# Shaping a nanobody to a Colwellia ribosomal subunit interface protein

A phenylalanine lies amid the helical face of our target, the ribosomal subunit interface protein from Colwellia, with charged and polar residues around the edges. Every structure and binding effect described here is computed, and none has been measured.

Target sequence: MMVTTTFRHKTQDYQLKSYVNKIVENLTFYTDLINCIQVTFETDSCRKGNAKYGCHISIHLLGKKNIDIKVISNYARDAFDLAFNQLSNRLKNSVRHKKIADHS

Starting nanobody: QVQLVESGGGLVQAGGTLKLSCAASGSSIIKYKMAWYRQAPGKQRELVASILFEIFIKYADSVKGRFTISKDNAENTLYLRMNSLKPEDTAVYYCKATDYSREPDVDYWGQGTQVTVSS

Folding the sequences together gives this model.
């Protein structure tokens, strides 16, 4: 499983990158159907100078359509946590169904 | 930063059922690895069950098939449903939250709730 984490428009946040890698690496113990996962962080400036953080998780499943999840939040960590929670719910159904098929 | 309060402990006869709750405040439980631990008198504190997000669930071998960990993110509450209770399950049960975004990882503990199983 290949993992990439990208920070657009901002200096890299190495603590956040390390956290993301810790969480995403758990997927290797859950399933072997994931080809790659891309996590992208970006900021969106608003008129008042307050930034919001976007997290896009793109997951490439073997033999299936990609899953793409985007969440915007006041903090980048929270955007990731919410996005990964949604991904986790989507994977629960796909992994169980796909895992039975992979015995073939 | 998160505060944890356990409830639902008590005295129950062997074979009985109990549901523990851990109410969290100050932060959302989505961001933590949530766990139940227990400590019997004279023994070390041991992991009972843990949950991270919706899919990474572990149980101690001694409780598999009898205990179920779950959480409700909207209520910010962790649960442990305990079925087919045995005297060996008698312990103080603790709720734990682990924040992996810190280096080193940061643990938060509740105060515990007593579970006593009579024969």
């Amino acid at each position: 499983m290949m993992v990439t984490t990208t920070f657009r428009h901002k200096t890299q946040d190495y603590q956040l990158k390390s956290y993301v890698n810790k969480i995403v690496e758990n997927l290797t113990f859950y399933t072997d159907l994931i080809n790659c996962i891309q996590v992208t962080f970006e900021t969106d400036s608003c008129r008042k100078g307050n930034a919001k953080y976007g997290c896009h998780i793109s997951i490439h499943l073997l033999g299936k359509k990609n899953i793409d999840i985007k969440v915007i939040s006041n903090y980048a960590r929270d955007a990731f946590d919410l996005a990964f929670n949604q991904l986790s719910n989507r994977l629960k159904n796909s992994v169980r169904h796909k895992k039975i098929a992979d015995h073939s | 930063q998160v505060q944890l309060v356990e409830s639902g402990g008590g005295l129950v006869q062997a074979g009985g059922t109990l549901k523990l709750s851990c109410a969290a405040s100050g932060s959302s439980i989505i961001k933590y690895k949530m766990a139940w631990y227990r400590q019997a008198p004279g023994k070390q504190r041991e992991l009972v069950a843990s949950i991270l997000f919706e899919i990474f669930i572990k149980y101690a071998d001694s409780v598999k098939g009898r205990f179920t960990i779950s959480k409700d993110n909207a209520e910010n509450t962790l649960y442990l449903r305990m079925n087919s209770l045995k005297p060996e399950d008698t312990a103080v049960y603790y709720c734990k939250a682990t924040d992996y975004s810190r280096e080193p990882d940061v643990d938060y503990w509740g105060q515990g709730t007593q579970v006593t199983v009579s024969s």

Numbering runs sequentially along each chain rather than by an antibody scheme. Each step mutates the working design, the best binder so far, often in its binding loops (CDR1, CDR2 and CDR3).

## Step 1

Problem: Phe56 in CDR2 rests against target Asn26, Leu27 and Phe84. How would binding shift with methionine in its place?

Solution: It is predicted to weaken. No reliable pose emerges, perhaps because a flexible chain supports this arrangement less well than a ring. Phe56 stays.

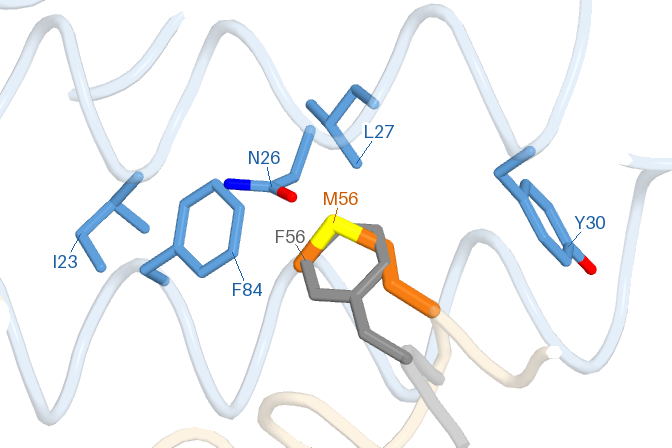
Methionine (orange) in place of Phe56 (gray), with target residues in blue, including Asn26, Leu27 and Phe84. Throughout, dashed lines are the polar contacts of just the one model drawn; a bond that most other predictions lack is treated as absent in the text.

## Step 2

Problem: Tyr100 in CDR3 lies against target Tyr19 and Lys22. Should we expect leucine in its place to leave binding intact, or change it?

Solution: Expect a large change for the better. Leucine keeps both contacts, reaches target Ile23 and forms a backbone hydrogen bond to Lys22. The smaller side chain may let the loop settle closer in this pose. This becomes the working design.

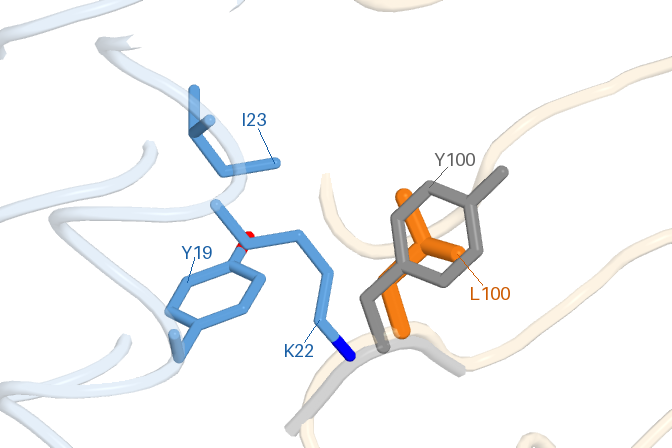
Leucine in place of Tyr100, with target Tyr19, Lys22 and Ile23.

## Step 3

Problem: Phe53 in CDR2 touches target Ile23, Asp81, Phe84 and Asn85. With isoleucine in its place, is binding stronger or weaker?

Solution: Much weaker, by prediction, with no dependable pose. Isoleucine is hydrophobic too, but probably cannot span both helices as the ring does. Phe53 stays.

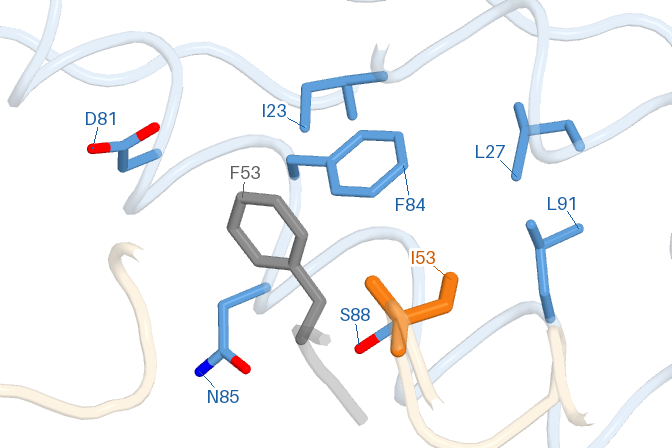
Isoleucine in place of Phe53, with target Ile23, Asp81, Phe84 and Asn85.

## Step 4

Problem: Ile55 in CDR2 meets target Tyr30, Ser88 and Lys92. Is the binder improved by leucine in its place?

Solution: It appears not; predicted binding hardly changes. Leucine adds target Leu91, and binder Phe53 gains a backbone hydrogen bond to target Ser88. However, binder Ile30 and Glu54 each lose a contact, which may cancel the gain. Ile55 stays.

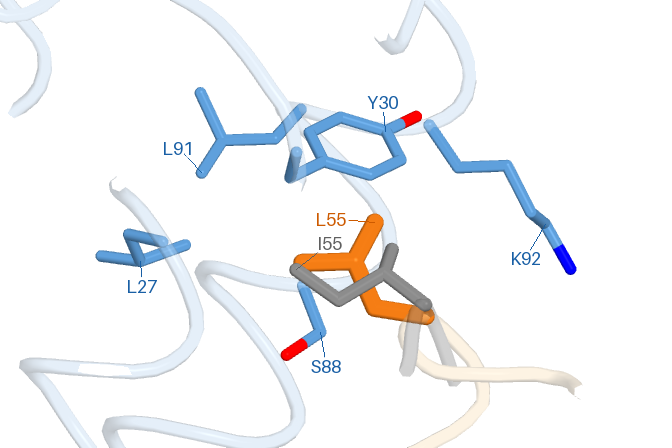
Leucine in place of Ile55, with target Tyr30, Ser88, Leu91 and Lys92.

## Step 5

Problem: With Leu100 now in the binder, Phe56 still touches target Asn26, Leu27 and Phe84. What is the likely effect of methionine in place of Phe56?

Solution: A large predicted loss in binding. Methionine reaches the same residues, while binder Ile30 slips off target Asp81. These contacts hardly explain so large a drop, though the ring may fill the space better in this pose. Phe56 stays.

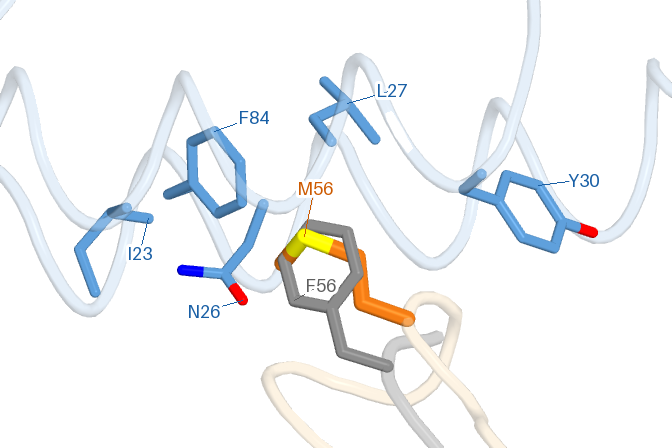
Methionine in place of Phe56, with target Asn26, Leu27 and Phe84.

## Step 6

Problem: Ile30 in CDR1 leans on target Asp81. How would binding shift with phenylalanine in its place?

Solution: It would probably not shift. The ring adds target Leu82 and Asn85, while binder Glu54 loses target Ser88. Extra bulk at this edge seems to earn little, and Ile30 stays.

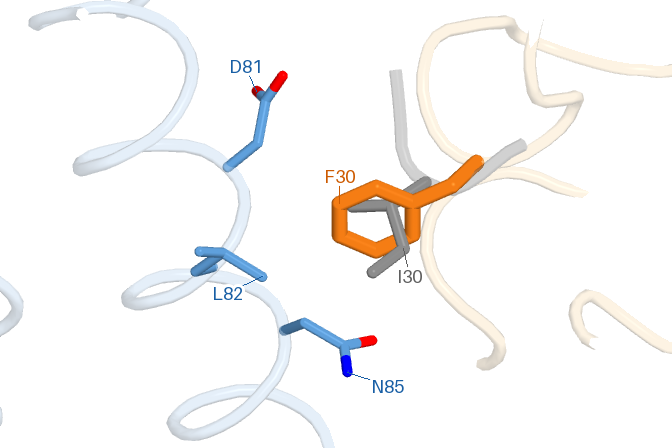
Phenylalanine in place of Ile30, with target Asp81, Leu82 and Asn85.

## Step 7

Problem: Ile55 touches target Tyr30, Ser88 and Lys92; Phe56 touches target Asn26, Leu27 and Phe84. Should we expect leucine in place of both to leave binding intact, or change it?

Solution: Expect a large change for the worse. Leu55 misses target Lys92, and Leu56 misses target Phe84. Since Leu55 alone is neutral, suspicion falls on the short side chain at 56, or on the pairing. Neither is kept.

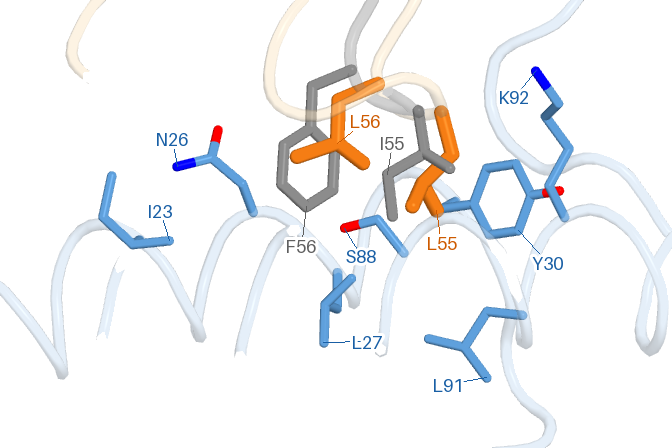
Leucine in place of Ile55 and Phe56, with target Asn26, Leu27, Tyr30 and Ser88.

## Step 8

Problem: Take leucine in place of Ile30, asparagine in place of both Phe53 and Asp99, and glutamine in place of Ile55. The original residues pack against the helices, except Asp99, which forms a salt bridge with target Arg77. Is binding stronger or weaker?

Solution: Far weaker in the prediction, which finds no settled pose. Polar groups on a hydrophobic patch and the loss of a charge pair could both hurt, but their effects cannot be separated. All are dropped.

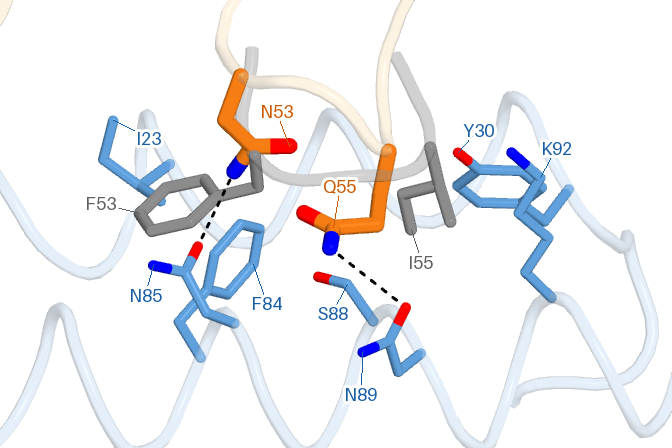
Glutamine in place of Ile55 and asparagine in place of Phe53, with target Ile23, Tyr30, Phe84 and Ser88.

## Step 9

Problem: Glu54 contacts target Ser88, Phe56 contacts target Asn26, Leu27 and Phe84, and Arg102 and Glu103 graze target Lys22. Is the binder improved by aspartate, methionine, tyrosine and proline in their respective places?

Solution: It appears not; predicted binding worsens sharply and the pose is uncertain. Met56 already does harm alone in this background, so the other mutations cannot be judged. None is kept.

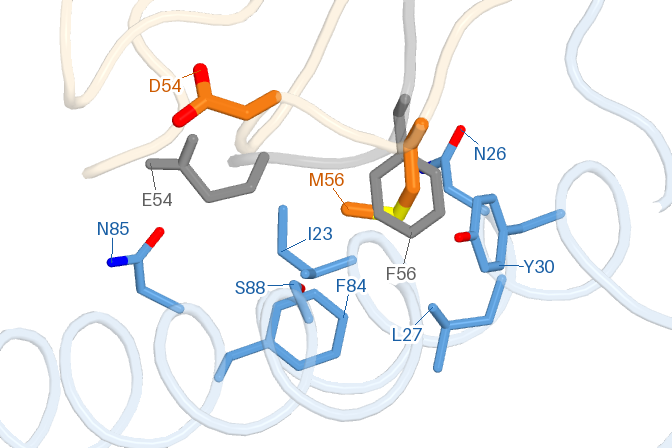
Methionine in place of Phe56 and aspartate in place of Glu54, with target Leu27, Phe84 and Ser88.

## Step 10

Problem: Phe53, Ile55 and Phe56 cover the patch around target Phe84, and Arg102 brushes target Lys22. What is the likely effect of valine, threonine, glutamine and tyrosine in their respective places?

Solution: Likely a large loss in binding, with no trustworthy pose. Making the CDR2 residues smaller or more polar together plausibly strips out the hydrophobic core of the interface. The working design stands.

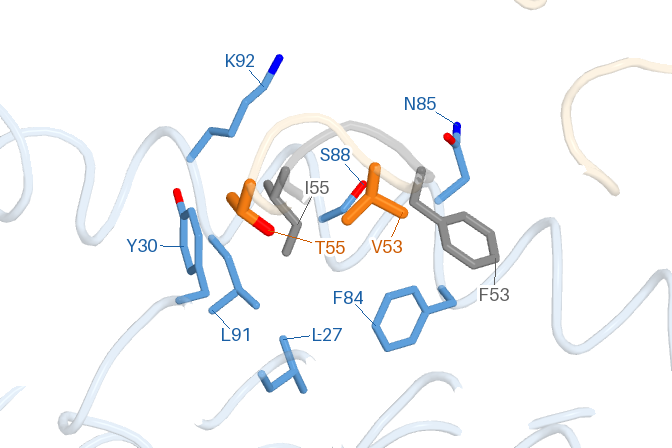
Valine in place of Phe53 and threonine in place of Ile55, laid onto the earlier pose, with target Tyr30, Phe84 and Ser88.

## Step 11

Problem: Glu103 in CDR3 only skims target Lys22. How would binding shift with methionine in its place?

Solution: It would probably not shift. Methionine makes no lasting contact, and the glutamate seems to contribute little in this pose. Glu103 stays.

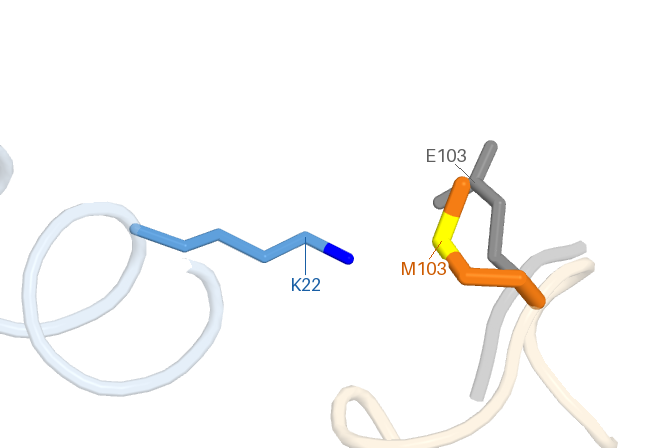
Methionine in place of Glu103, with target Lys22.

## Step 12

Problem: Take arginine in place of Lys31, methionine in place of Phe56, threonine in place of Lys58 and tyrosine in place of Leu100. Lys31 contacts target Arg77, and Lys58 has no steady partner. Phe56 touches target Asn26, Leu27 and Phe84; Leu100 touches target Tyr19, Lys22 and Ile23. Should we expect binding to stay intact, or change?

Solution: Expect a change for the better. The pose shifts. Arg31 forms a salt bridge with target Asp81 and packs against Tyr19, despite lying near the like-charged Arg77. Met56 adds target Tyr30, and Tyr100 keeps leucine's contacts.

Thr58 hydrogen-bonds to target Tyr30 and touches target Lys98 and Ile100, while binder Ile57 pairs backbone to backbone with that Lys98. This new grip on a target strand may explain the gain and why Met56 is now tolerated, but no single mutation can take the credit. All four enter the working design.

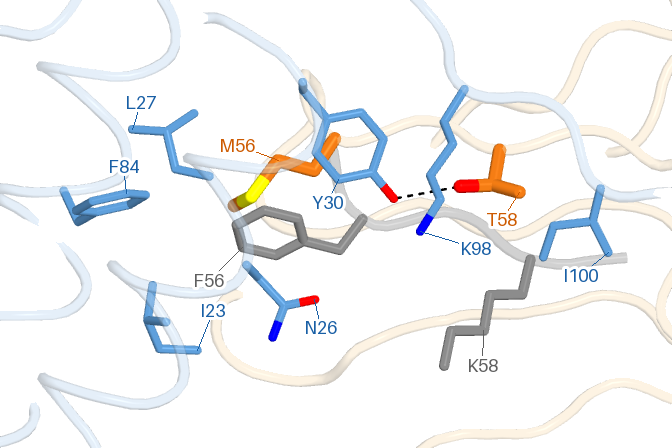
Methionine in place of Phe56 and threonine in place of Lys58, with target Tyr30, Phe84, Lys98 and Ile100.

## Step 13

Problem: Take leucine in place of Phe53, alanine in place of Thr58, phenylalanine in place of Ser101 and serine in place of Asp105. Phe53 spans target Ile23 and Phe84, Thr58 bonds to target Tyr30, Ser101 touches target Tyr19 and Arg77, and Asp105 pairs with target Lys22. Is binding stronger or weaker?

Solution: Much weaker, as modelled. The pose moves, Leu53 misses target Ile23, Ala58 loses contact, and Ser105 trades the salt bridge for a hydrogen bond. Phe101 reaches target Gln15 and Leu16, apparently too little to compensate. None is kept.

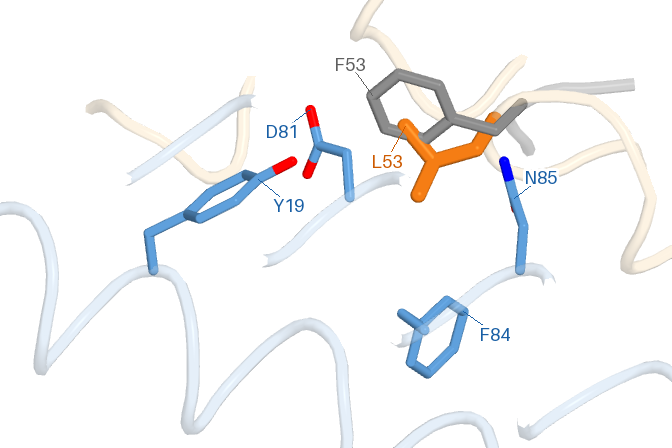
Leucine in place of Phe53, with the old binder laid onto the new pose, beside target Asp81, Phe84 and Asn85.

## Step 14

Problem: Glu54 grazes target Asn85, Asn89 and Lys92; Thr58 holds target Tyr30, Lys98 and Ile100. Is the binder improved by aspartate in place of Glu54 and lysine in place of Thr58?

Solution: It appears not; predicted binding falls steeply. Asp54 grazes the same residues, but Lys58 finds no partner, and binder Ile57 loses its backbone bond to target Lys98. A long, positive side chain probably suits this lysine-rich strand poorly, although the mutation is not tested alone. Both are dropped.

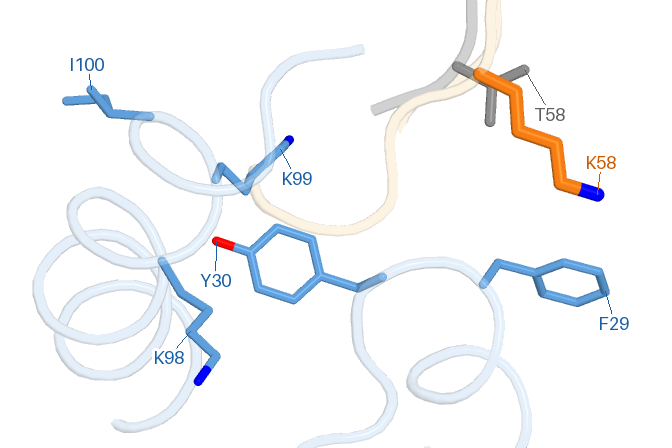
Lysine in place of Thr58, with target Tyr30, Lys98, Lys99 and Ile100.

## Step 15

Problem: Tyr59 in CDR2 lies against target His97 and pairs its backbone with target Lys98 and Ile100. What is the likely effect of phenylalanine in its place?

Solution: Likely a loss in binding. Phe59 keeps no steady contact. Only a hydroxyl is removed, and the contacts do not explain why the backbone bonds go too. Tyr59 stays.

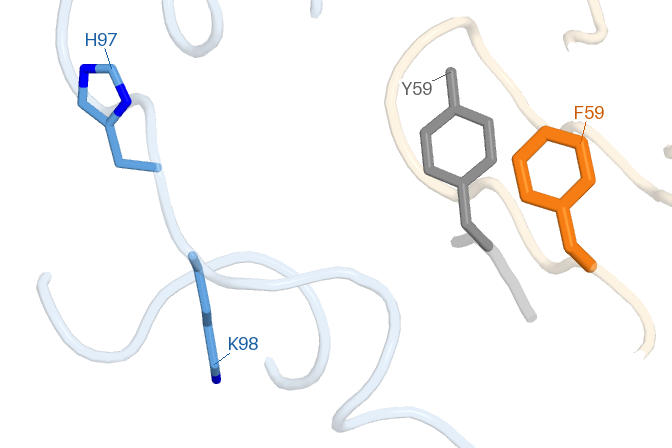
Phenylalanine in place of Tyr59, with target His97 and Lys98.

## Step 16

Problem: Thr58 holds target Tyr30, Lys98 and Ile100, while Tyr100 covers target Tyr19, Lys22 and Ile23. How would binding shift with lysine in place of Thr58 and leucine in place of Tyr100?

Solution: It would likely weaken greatly. Lys58 merely brushes target Tyr30. Leu100 keeps its backbone bond to target Lys22 but packs only against Tyr19. Lys58, shared with step 14, is the likelier cause, though leucine may also suit the shifted pose less well. Neither is kept.

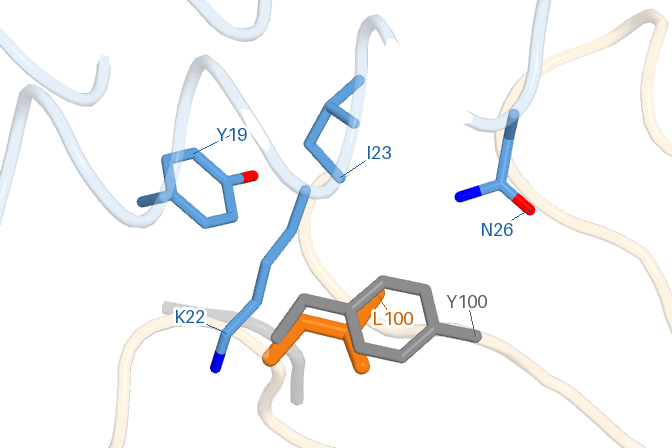
Leucine in place of Tyr100, with target Tyr19, Lys22 and Ile23.

## Step 17

Problem: Lys33 in CDR1 grazes target Asn26, and Ile55 touches target Ser88 and Lys92. Should we expect glutamate in place of Lys33 and methionine in place of Ile55 to leave binding intact, or change it?

Solution: Expect a change for the better. Met55 keeps both contacts and adds target Leu27, Phe84, Leu91 and Val95, while Glu33 has no steady partner. The long, unbranched methionine plausibly fills the hydrophobic groove, though the charge reversal may also help. Both join the working design.

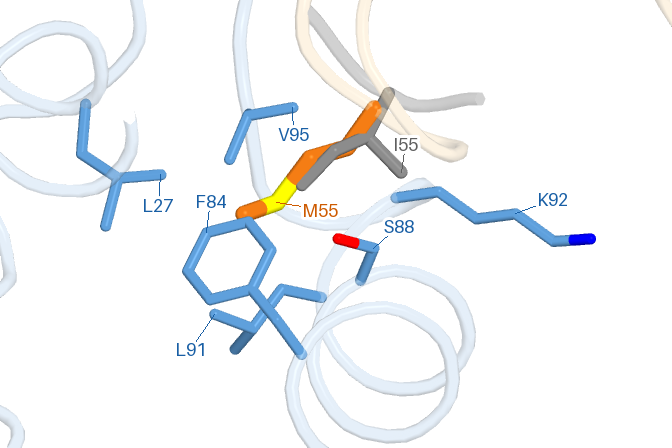
Methionine in place of Ile55, with target Leu27, Phe84, Leu91 and Val95.

## Step 18

Problem: Take leucine in place of both Phe53 and Met56, threonine in place of Ile57 and phenylalanine in place of Tyr100. Phe53 and Met56 flank target Phe84, Ile57 holds target His97 and Lys98, and Tyr100 covers target Tyr19, Lys22 and Ile23. Is binding stronger or weaker?

Solution: Far weaker, by prediction, with no convincing pose. Leucine at 53 or 56 misses a contact in earlier variants, so poorer packing is plausible, though no mutation is isolated. All are dropped.

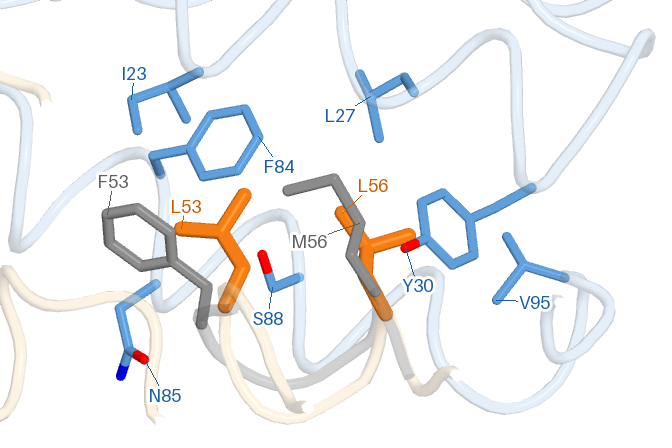
Leucine in place of Phe53 and Met56, laid onto the earlier pose, with target Ile23, Leu27 and Phe84.

## Step 19

Problem: Arg31 in CDR1 packs against target Tyr19 and Arg77 and forms a salt bridge with target Asp81. Is the binder improved by tyrosine in its place?

Solution: It appears not; predicted binding drops sharply and no firm pose remains. Tyrosine cannot make the salt bridge, and its ring may fit poorly here. Arg31 stays.

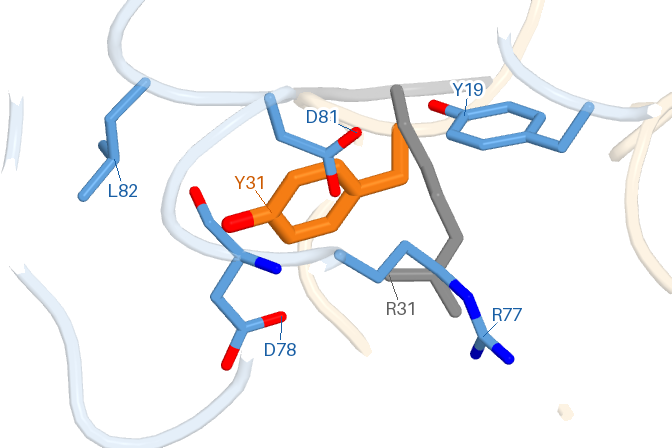
Tyrosine in place of Arg31, laid onto the earlier pose, with target Tyr19, Arg77 and Asp81.

## What this target wants

The best design comes from step 17 and has a confidently modelled interface. It differs from the start at Arg31, Glu33, Met55, Met56 and Thr58, and is predicted to bind far better.

Final nanobody: QVQLVESGGGLVQAGGTLKLSCAASGSSIIRYEMAWYRQAPGKQRELVASILFEMMITYADSVKGRFTISKDNAENTLYLRMNSLKPEDTAVYYCKATDYSREPDVDYWGQGTQVTVSS

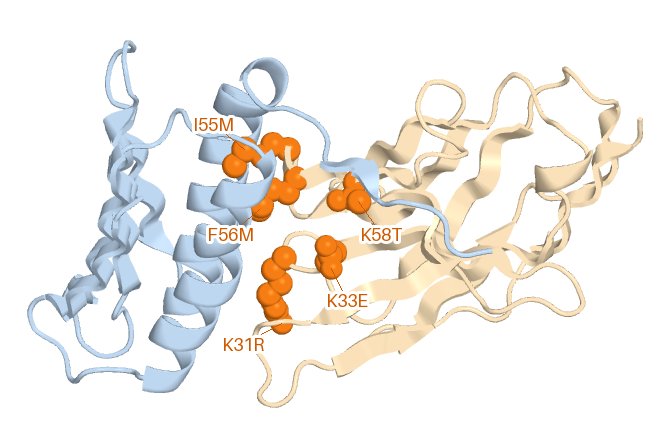
The final complex, with the target in pale blue, the binder in pale orange and side chains that differ from the start as orange spheres.

The predictions favor a hydrophobic CDR2 over target Ile23, Leu27, Phe84 and Leu91, with an aromatic ring at binder position 53 and a long methionine at 55. Position 56 favors phenylalanine in the original pose and accepts methionine in the shifted one. Beside this core, they favor a small, hydrogen-bonding Thr58 and a Tyr59, with the backbone of 57 and 59 paired to the target's strand.

At the edges, the favored designs set binder Arg31 against target Asp81 and binder Asp105 against target Lys22. Binder position 100 covers target Tyr19 and Ile23, with leucine favored in the original pose and tyrosine serving in the shifted one.

The predictions argue against shrinking Phe53, making the core polar, returning lysine to 58, removing the hydroxyl of Tyr59 or putting tyrosine at 31. They also favor judging each mutation in its setting, since a residue that hurts in one pose can belong to a better design in another.